The surface this minibinder covers combines a helical patch with neighboring strands and a positively charged loop. It belongs to a DNA-binding MarR family transcriptional regulator from Amycolatopsis.

Target sequence: MSSERAELVERILGGSRALSTETVMFHTAIAERSGLSAVESKVADYLARFGPQTPKALSQLSGLAPASITALIDRLVDKGIVARKPHPEDRRKVLIEIDGAMMASAAPMWDHLVRRVREACEGYSDVELETVLRFLADATAITHESTELITKNQGTPRDR

Starting binder, 78 residues: MSRSEMLRKMKEYGFDDYAWMIEALEEEGASEEEIKKEIESLKEFAEELKKEVEEDGSPESEEDKEFVEFFLRYLESQ

Co-folded model of the target and the binder:
Amino acid sequence: MSSERAELVERILGGSRALSTETVMFHTAIAERSGLSAVESKVADYLARFGPQTPKALSQLSGLAPASITALIDRLVDKGIVARKPHPEDRRKVLIEIDGAMMASAAPMWDHLVRRVREACEGYSDVELETVLRFLADATAITHESTELITKNQGTPRDR
Amino acid sequence: MSRSEMLRKMKEYGFDDYAWMIEALEEEGASEEEIKKEIESLKEFAEELKKEVEEDGSPESEEDKEFVEFFLRYLESQ
């Protein structure tokens, strides 16, 4: 690997950490404005982005234990953020659905970020945007995998 | 009727998601008050399901109707 390429990779790693920090700060600010904990806000965001989910799916998506997600869903229901609904194709299944009025009231908090990101994208070619998409997908998968390794707590390897 | 019997009936009727949420609390050692609160929190969902089943009116909905009547009656007995 050339010195110039190695330096570019290190800058990508540094940029990824900087973005992660700002993303955490942004979600924390939204949670505080909404009266939600950071975890509650993250689950509400999942539901806003991906639509209604079963409690098991939320546990898998969030990495929260079943009891933790159950208690969290309760708190969100009590706050009027979500509701439990029968699944349209199998009413014996439970769907957790974000409240439409809550989505509408939260949307303005995202307006500036979304607009400025769209503006920033105008400075890129389609080929460059496709490259960014590919990196974001890779980084997301790598980060998820790395998180799973930590939360599963493999312990000290036996044969070092 | 005990909670164990109620959970068993939920599963027999195919309402495993309800049972799953309550059993998760039991496995984590939640207090009886927390578990009772969780069971009670499912009341609004059961009322919504009751409305759907009554509007359906089909023979295929009879088991769901039986479950909803059972569950709401269980809640009132608590």

Binder helix 2 lies across target Pro55, Pro66 and Thr70, helix 3 runs past target Asp74, Arg84 and Pro86, and helix 4 offers acidic side chains to target Arg91 and Arg92. All structures and binding effects here are computed, not measured. Each variant is built on and compared with the best design so far, called the reference.

Here's what changing aspartate 17 to valine, tryptophan 20 to leucine and glutamate 52 to methionine does to this binder: it lowers predicted affinity. In the reference, Asp17 hydrogen-bonds to the backbone of target Val94, Trp20 covers target Pro55, Lys56, Pro66 and Ile69, and Glu52 touches target Pro86. The variant cannot be placed reliably, but valine lacks that hydrogen-bonding group and leucine offers less surface, so either could be costly.

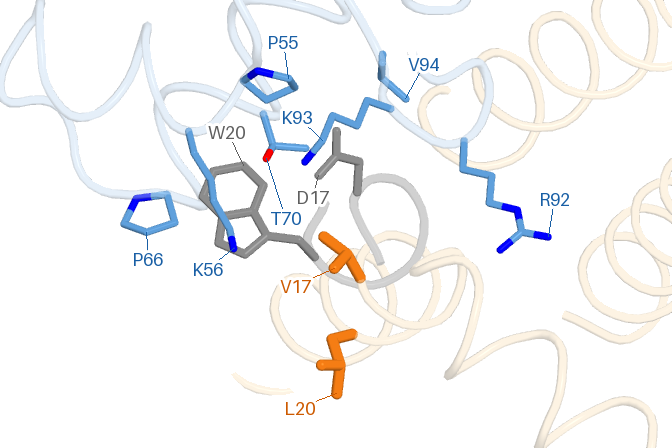
Tryptophan 20 to leucine and aspartate 17 to valine, overlaid on the earlier pose near target Pro55, Pro66 and Val94, with old side chains gray, new ones orange and target residues blue. Dashes in these pictures mark polar contacts in a single prediction; some don't hold up in repeat predictions, and the text doesn't count them.

The leucine 49 to valine variant, assessed against the target, shows a predicted gain in affinity. On helix 3, Leu49 touches target Arg91, whereas Val49 meets both Arg91 and Pro86. Binder Glu52 also gains a salt bridge to that arginine, suggesting that the shorter side chain lets the helix settle more snugly. This becomes the reference.

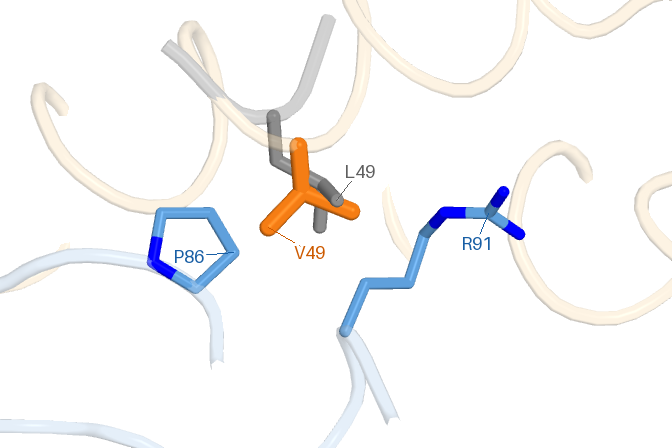
Leucine 49 to valine, with target Pro86 and Arg91.

When introduced together, glutamate 38 to histidine, leucine 42 to phenylalanine and valine 53 to alanine improve predicted binding. Glu38 pairs with target Arg84 but sits close to negatively charged Asp74; His38 gives up the pairing and hydrogen-bonds to that aspartate. Phe42 rests on target Arg84, which Leu42 only grazes, while Ala53 largely withdraws from target Arg91. Less repulsion and fuller packing may both contribute, and all three changes carry forward.

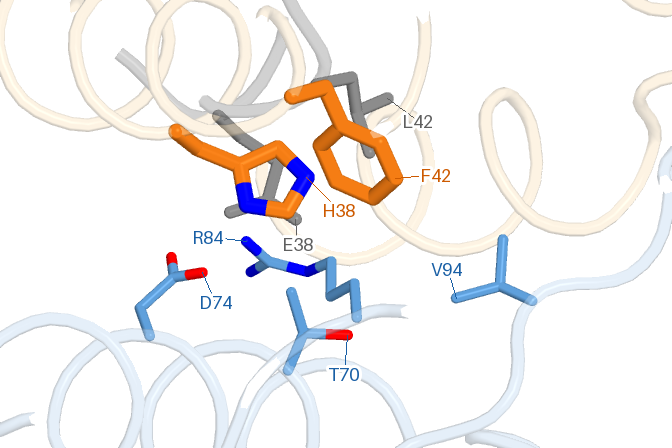
Glutamate 38 to histidine and leucine 42 to phenylalanine, with target Thr70, Asp74 and Arg84.

Changing histidine 38 to lysine, valine 49 to leucine and alanine 53 to valine sharply lowers predicted affinity. No dependable pose emerges to show new contacts. The variant does undo the helpful Val49 and remove the histidine that bonds to target Asp74, both plausible costs. The reference stands.

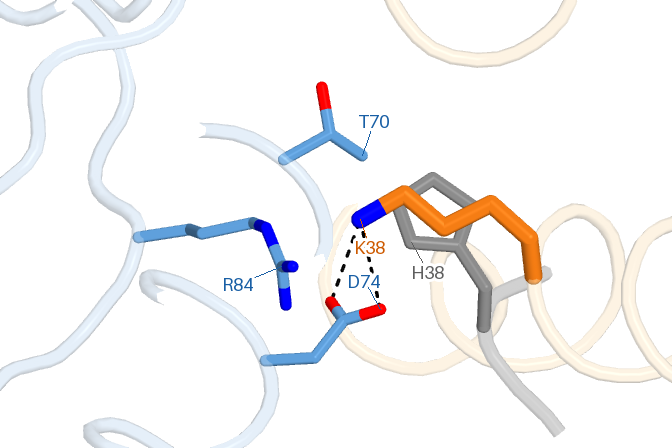
Histidine 38 to lysine, with target Thr70, Asp74 and Arg84.

The glutamate 52 to glutamine variant shows essentially no change in computed affinity. Either side chain lies against target Pro86, so the charge seems dispensable here. A salt bridge from binder Glu48 to target Lys85 disappears at little apparent cost. The change is not kept.

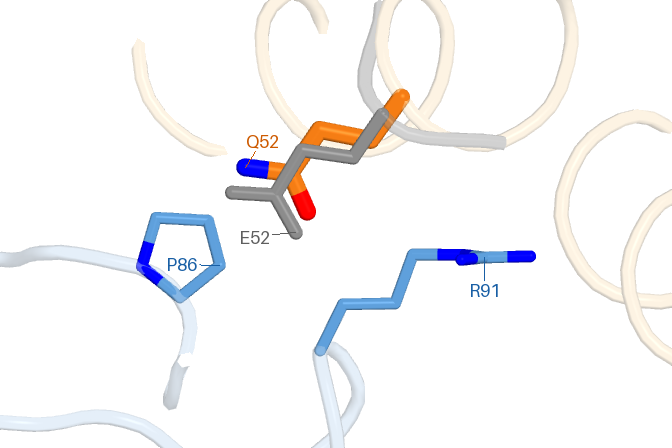
Glutamate 52 to glutamine, with target Pro86 and Arg91.

Put into this binder, aspartate 17 to tryptophan, phenylalanine 42 to glutamate and alanine 53 to glutamate severely impair predicted binding. The binder's placement becomes uncertain. Losing Asp17's bond to target Val94 and Phe42's ring against target Arg84 could explain this, and whether the new glutamates reach the nearby arginines is unknown.

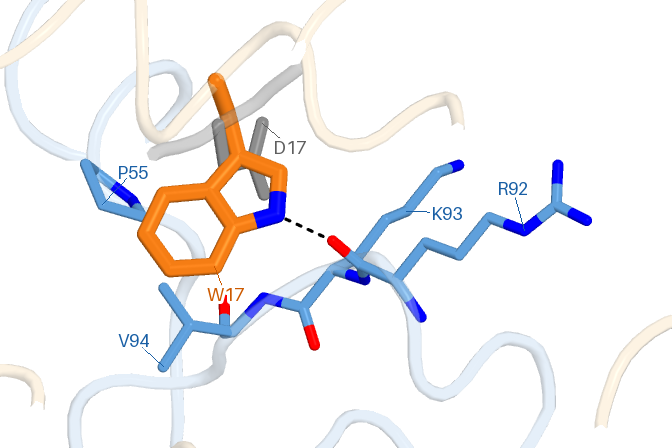
Aspartate 17 to tryptophan, with target Arg92, Lys93 and Val94.

Here's what histidine 38 to lysine, phenylalanine 42 to leucine and alanine 53 to isoleucine do: they greatly reduce modelled affinity. Lys38 forms a salt bridge with target Asp74 but brings its positive charge close to Arg84. Leu42 hardly reaches that arginine, and binder Ser41 loses its hydrogen bond to it. Binder Lys37 also parts from target Asp78. These disturbances probably outweigh Ile53's added contact with target Arg91.

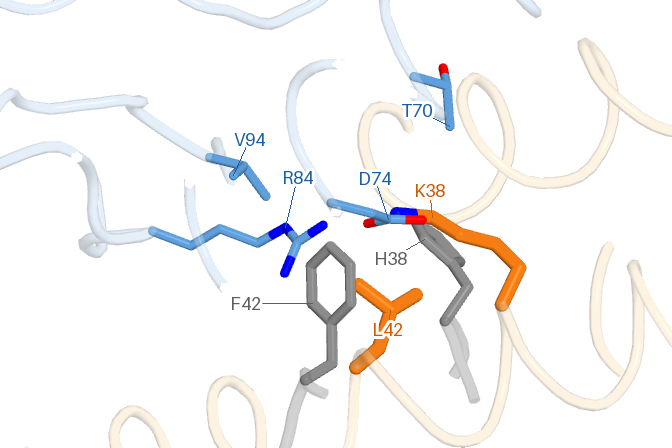
Histidine 38 to lysine and phenylalanine 42 to leucine, with target Asp74 and Arg84.

The variant with tyrosine 18 to alanine, glutamate 52 to glutamine and serine 61 to glycine gives a predicted gain in affinity. The local contacts don't explain it: Ala18 nearly loses touch with target Val94, Gly61 forfeits a hydrogen bond to target Arg91, and Gln52 stays on target Pro86. Elsewhere, binder Met21 gains contact with target Ile73 and binder Asp64 with target Arg92, so a subtle reseating is possible. This is the new reference.

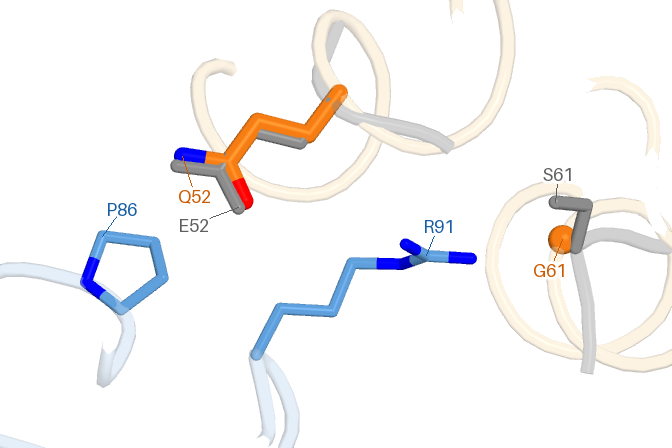
Glutamate 52 to glutamine and serine 61 to glycine, with target Pro86 and Arg91.

When introduced, tryptophan 20 to phenylalanine, alanine 24 to valine and serine 41 to glutamate strongly impair computed binding. Of the target patch under Trp20, Phe20 retains only Pro66, although Val24 adds target Ala67. Glu41 turns a hydrogen bond with target Arg84 into a salt bridge but approaches acidic Asp74 and Asp78. Lost coverage and repulsion are both likely costs.

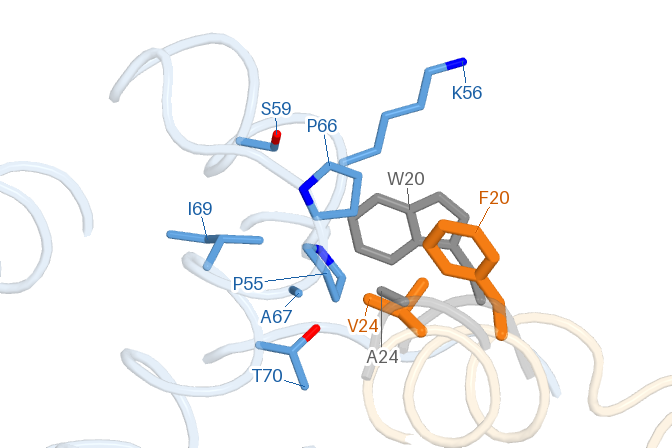
Tryptophan 20 to phenylalanine and alanine 24 to valine, with target Pro55, Pro66, Ala67 and Ile69.

Changing binder glutamate 55 to lysine leaves predicted affinity about the same. Neither side chain makes a lasting target contact from this spot on helix 3, which presumably explains why a charge reversal is tolerated. The reference keeps glutamate.

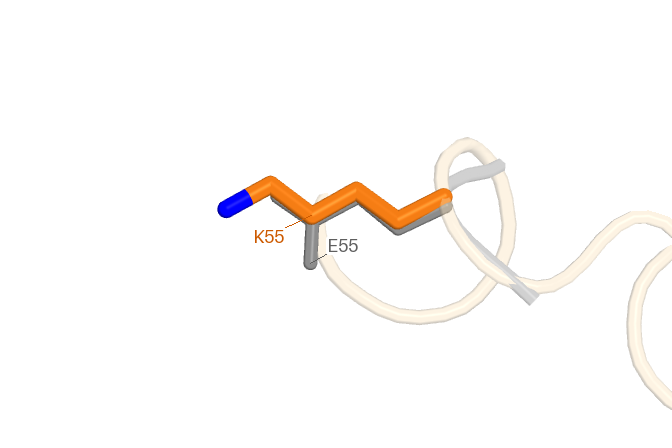
Glutamate 55 to lysine, with no target residue near enough to draw.

The variant with tyrosine 13 to histidine, phenylalanine 15 to methionine and phenylalanine 45 to glutamine shows a large predicted loss in affinity. In the reference, Tyr13 has a backbone hydrogen bond with target Arg92, Phe15 leans on the same arginine, and Phe45 spans target Arg84, Lys85, Pro86 and Val94. Removing these rings probably weakens the packing, but the modelled pose is too uncertain to say where.

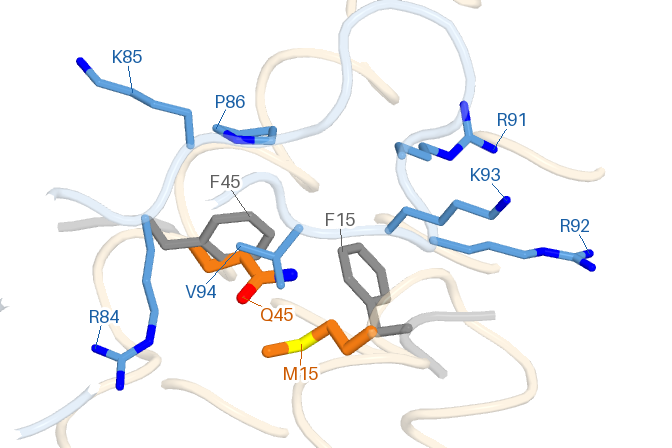
Phenylalanine 45 to glutamine and phenylalanine 15 to methionine, with target Arg84, Pro86, Arg92 and Val94.

Introduced together, leucine 25 to lysine, phenylalanine 45 to isoleucine and valine 49 to alanine impair predicted binding. Lys25 trades contact with target Thr70 for a salt bridge to Asp74. Ile45 keeps the ring's partners, while Ala49 scarcely reaches target Pro86 and Arg91. Thinner nonpolar packing may cost more than the new charge pair returns.

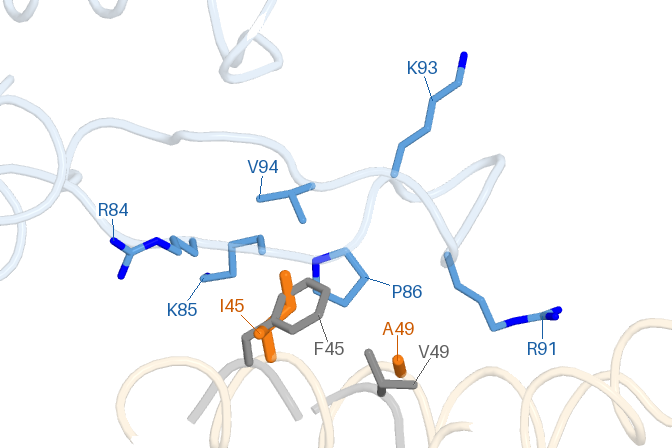
Phenylalanine 45 to isoleucine and valine 49 to alanine, with target Arg84, Pro86 and Arg91.

Here's what aspartate 17 to tryptophan, glutamate 28 to tryptophan and aspartate 64 to tyrosine do: they lower expected affinity a great deal. Bulky rings replace Asp17's bond to target Val94, Glu28's contact with target Ala67 and Asp64's salt bridges to target Arg91 and Arg92. With no trustworthy pose, the lost polar anchors are only a likely explanation.

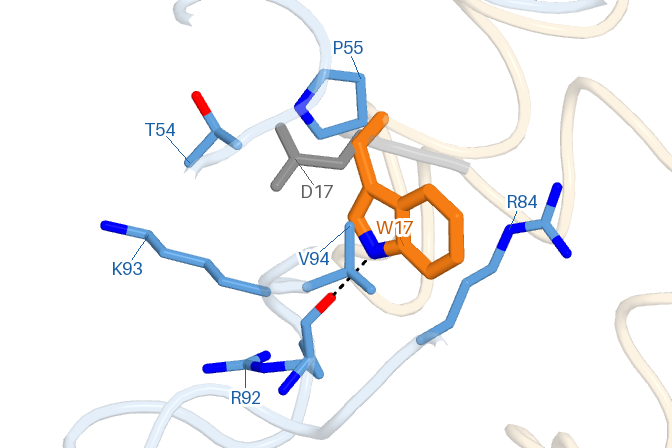
Aspartate 17 to tryptophan, with target Pro55, Lys93 and Val94.

The serine 41 to tryptophan variant shows a loss in computed affinity. The ring lies against target Arg84 and Val94, but serine's hydrogen bond to Arg84 is gone. Binder Met21, His38 and Phe42 also lose their packing against target Ile73, Asp74 and Arg84, respectively. A large residue here seems to gain contacts at its neighbors' expense.

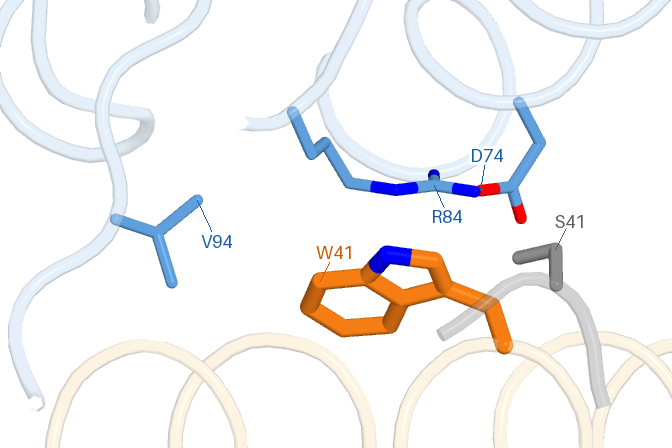
Serine 41 to tryptophan, with target Asp74, Arg84 and Val94.

In this binder, tryptophan 20 to tyrosine, glutamate 48 to isoleucine and valine 49 to methionine greatly weaken predicted binding. Tyr20 holds target Lys56 and Pro66 but misses Pro55 and Ile69. Ile48 adds target Lys85, and Met49 keeps valine's partners. Reduced coverage at position 20 is the most visible suspect, though extra length at 49 may matter too.

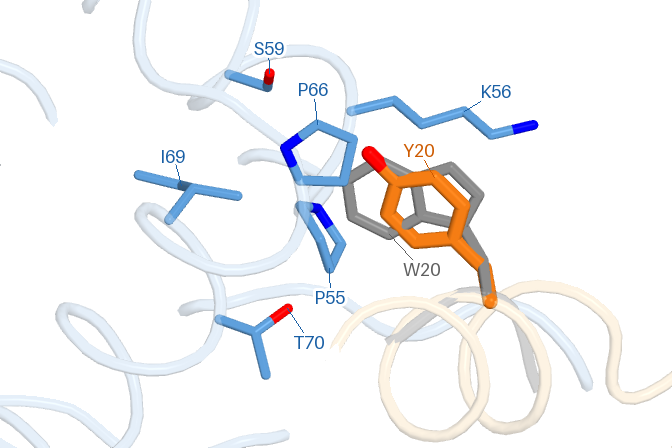
Tryptophan 20 to tyrosine, with target Pro55, Lys56, Pro66 and Ile69.

Changing histidine 38 to isoleucine, alanine 53 to valine and glycine 61 to alanine keeps modelled affinity roughly unchanged. Ile38 rests against target Thr70 and Asp74 without the hydrogen bond, Val53 regains target Arg91, and position 61 still only brushes it. Added packing may offset the missing bond, so histidine does not appear essential. The reference stays as it is.

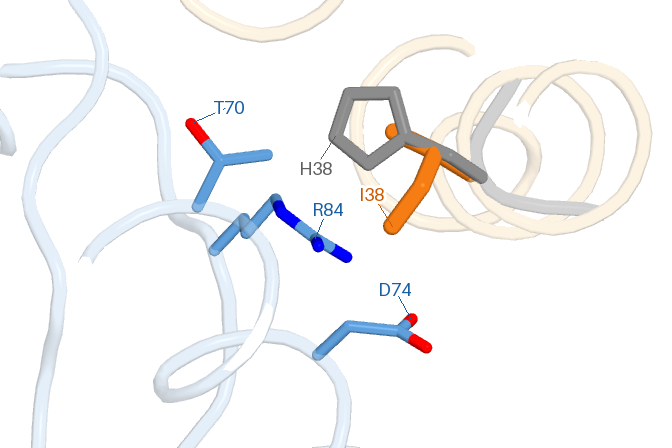
Histidine 38 to isoleucine, with target Thr70, Asp74 and Arg84.

The variant with tryptophan 20 to phenylalanine, glycine 61 to asparagine and aspartate 64 to threonine gives a predicted loss in affinity. Phe20 falls short of target Ile69. Asn61 hydrogen-bonds to target Arg91 and Thr64 touches it, but Asp64's salt bridges vanish, as does the one from binder Glu63 to target Arg92. The smaller ring and the lost charge pairing may share the blame.

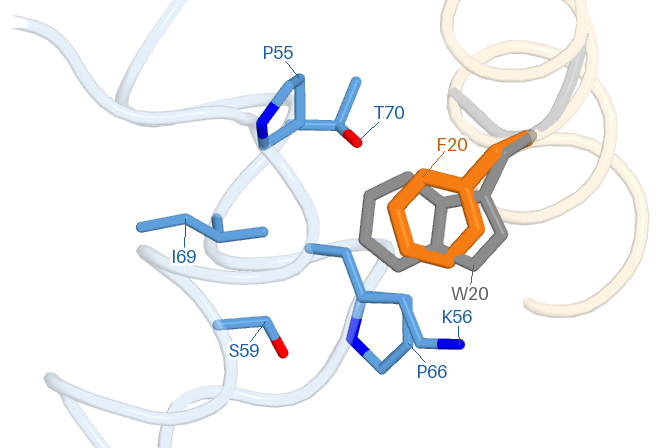
Tryptophan 20 to phenylalanine, with target Pro55, Lys56, Pro66 and Ile69.

The best design overall carries Ala18, His38, Phe42, Val49, Gln52, Ala53 and Gly61. It is predicted to bind far better than the starting design, with a confidently modelled interface.

Final sequence: MSRSEMLRKMKEYGFDDAAWMIEALEEEGASEEEIKKHIESFKEFAEEVKKQAEEDGSPEGEEDKEFVEFFLRYLESQ

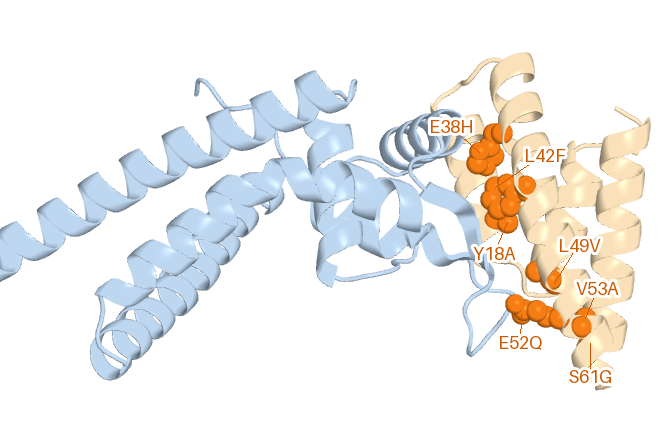
The whole final complex, with the target pale blue, the binder pale orange and side chains that differ from the start as orange spheres.

For this target, the predictions favor broad aromatic cover: binder Trp20 over the target's Pro55 and Pro66 patch, and Phe42 and Phe45 along the strand bearing target Arg84. They also favor keeping Asp17 against the backbone of target Val94, and binder Asp56, Glu63 and Asp64 around target Arg91 and Arg92. Those preferences rest on contacts and combined changes. Single changes give firmer support to compact valine over leucine at 49, and to small, hydrogen-bonding serine over tryptophan at 41.

Binder position 38 sits between opposite target charges and seems best served by an uncharged residue such as histidine or isoleucine, while charge matters little at binder positions 52 and 55. The predictions argue against shrinking Trp20, stripping out the aromatic or acidic anchors, crowding position 41, or adding a salt bridge that also puts like charges side by side.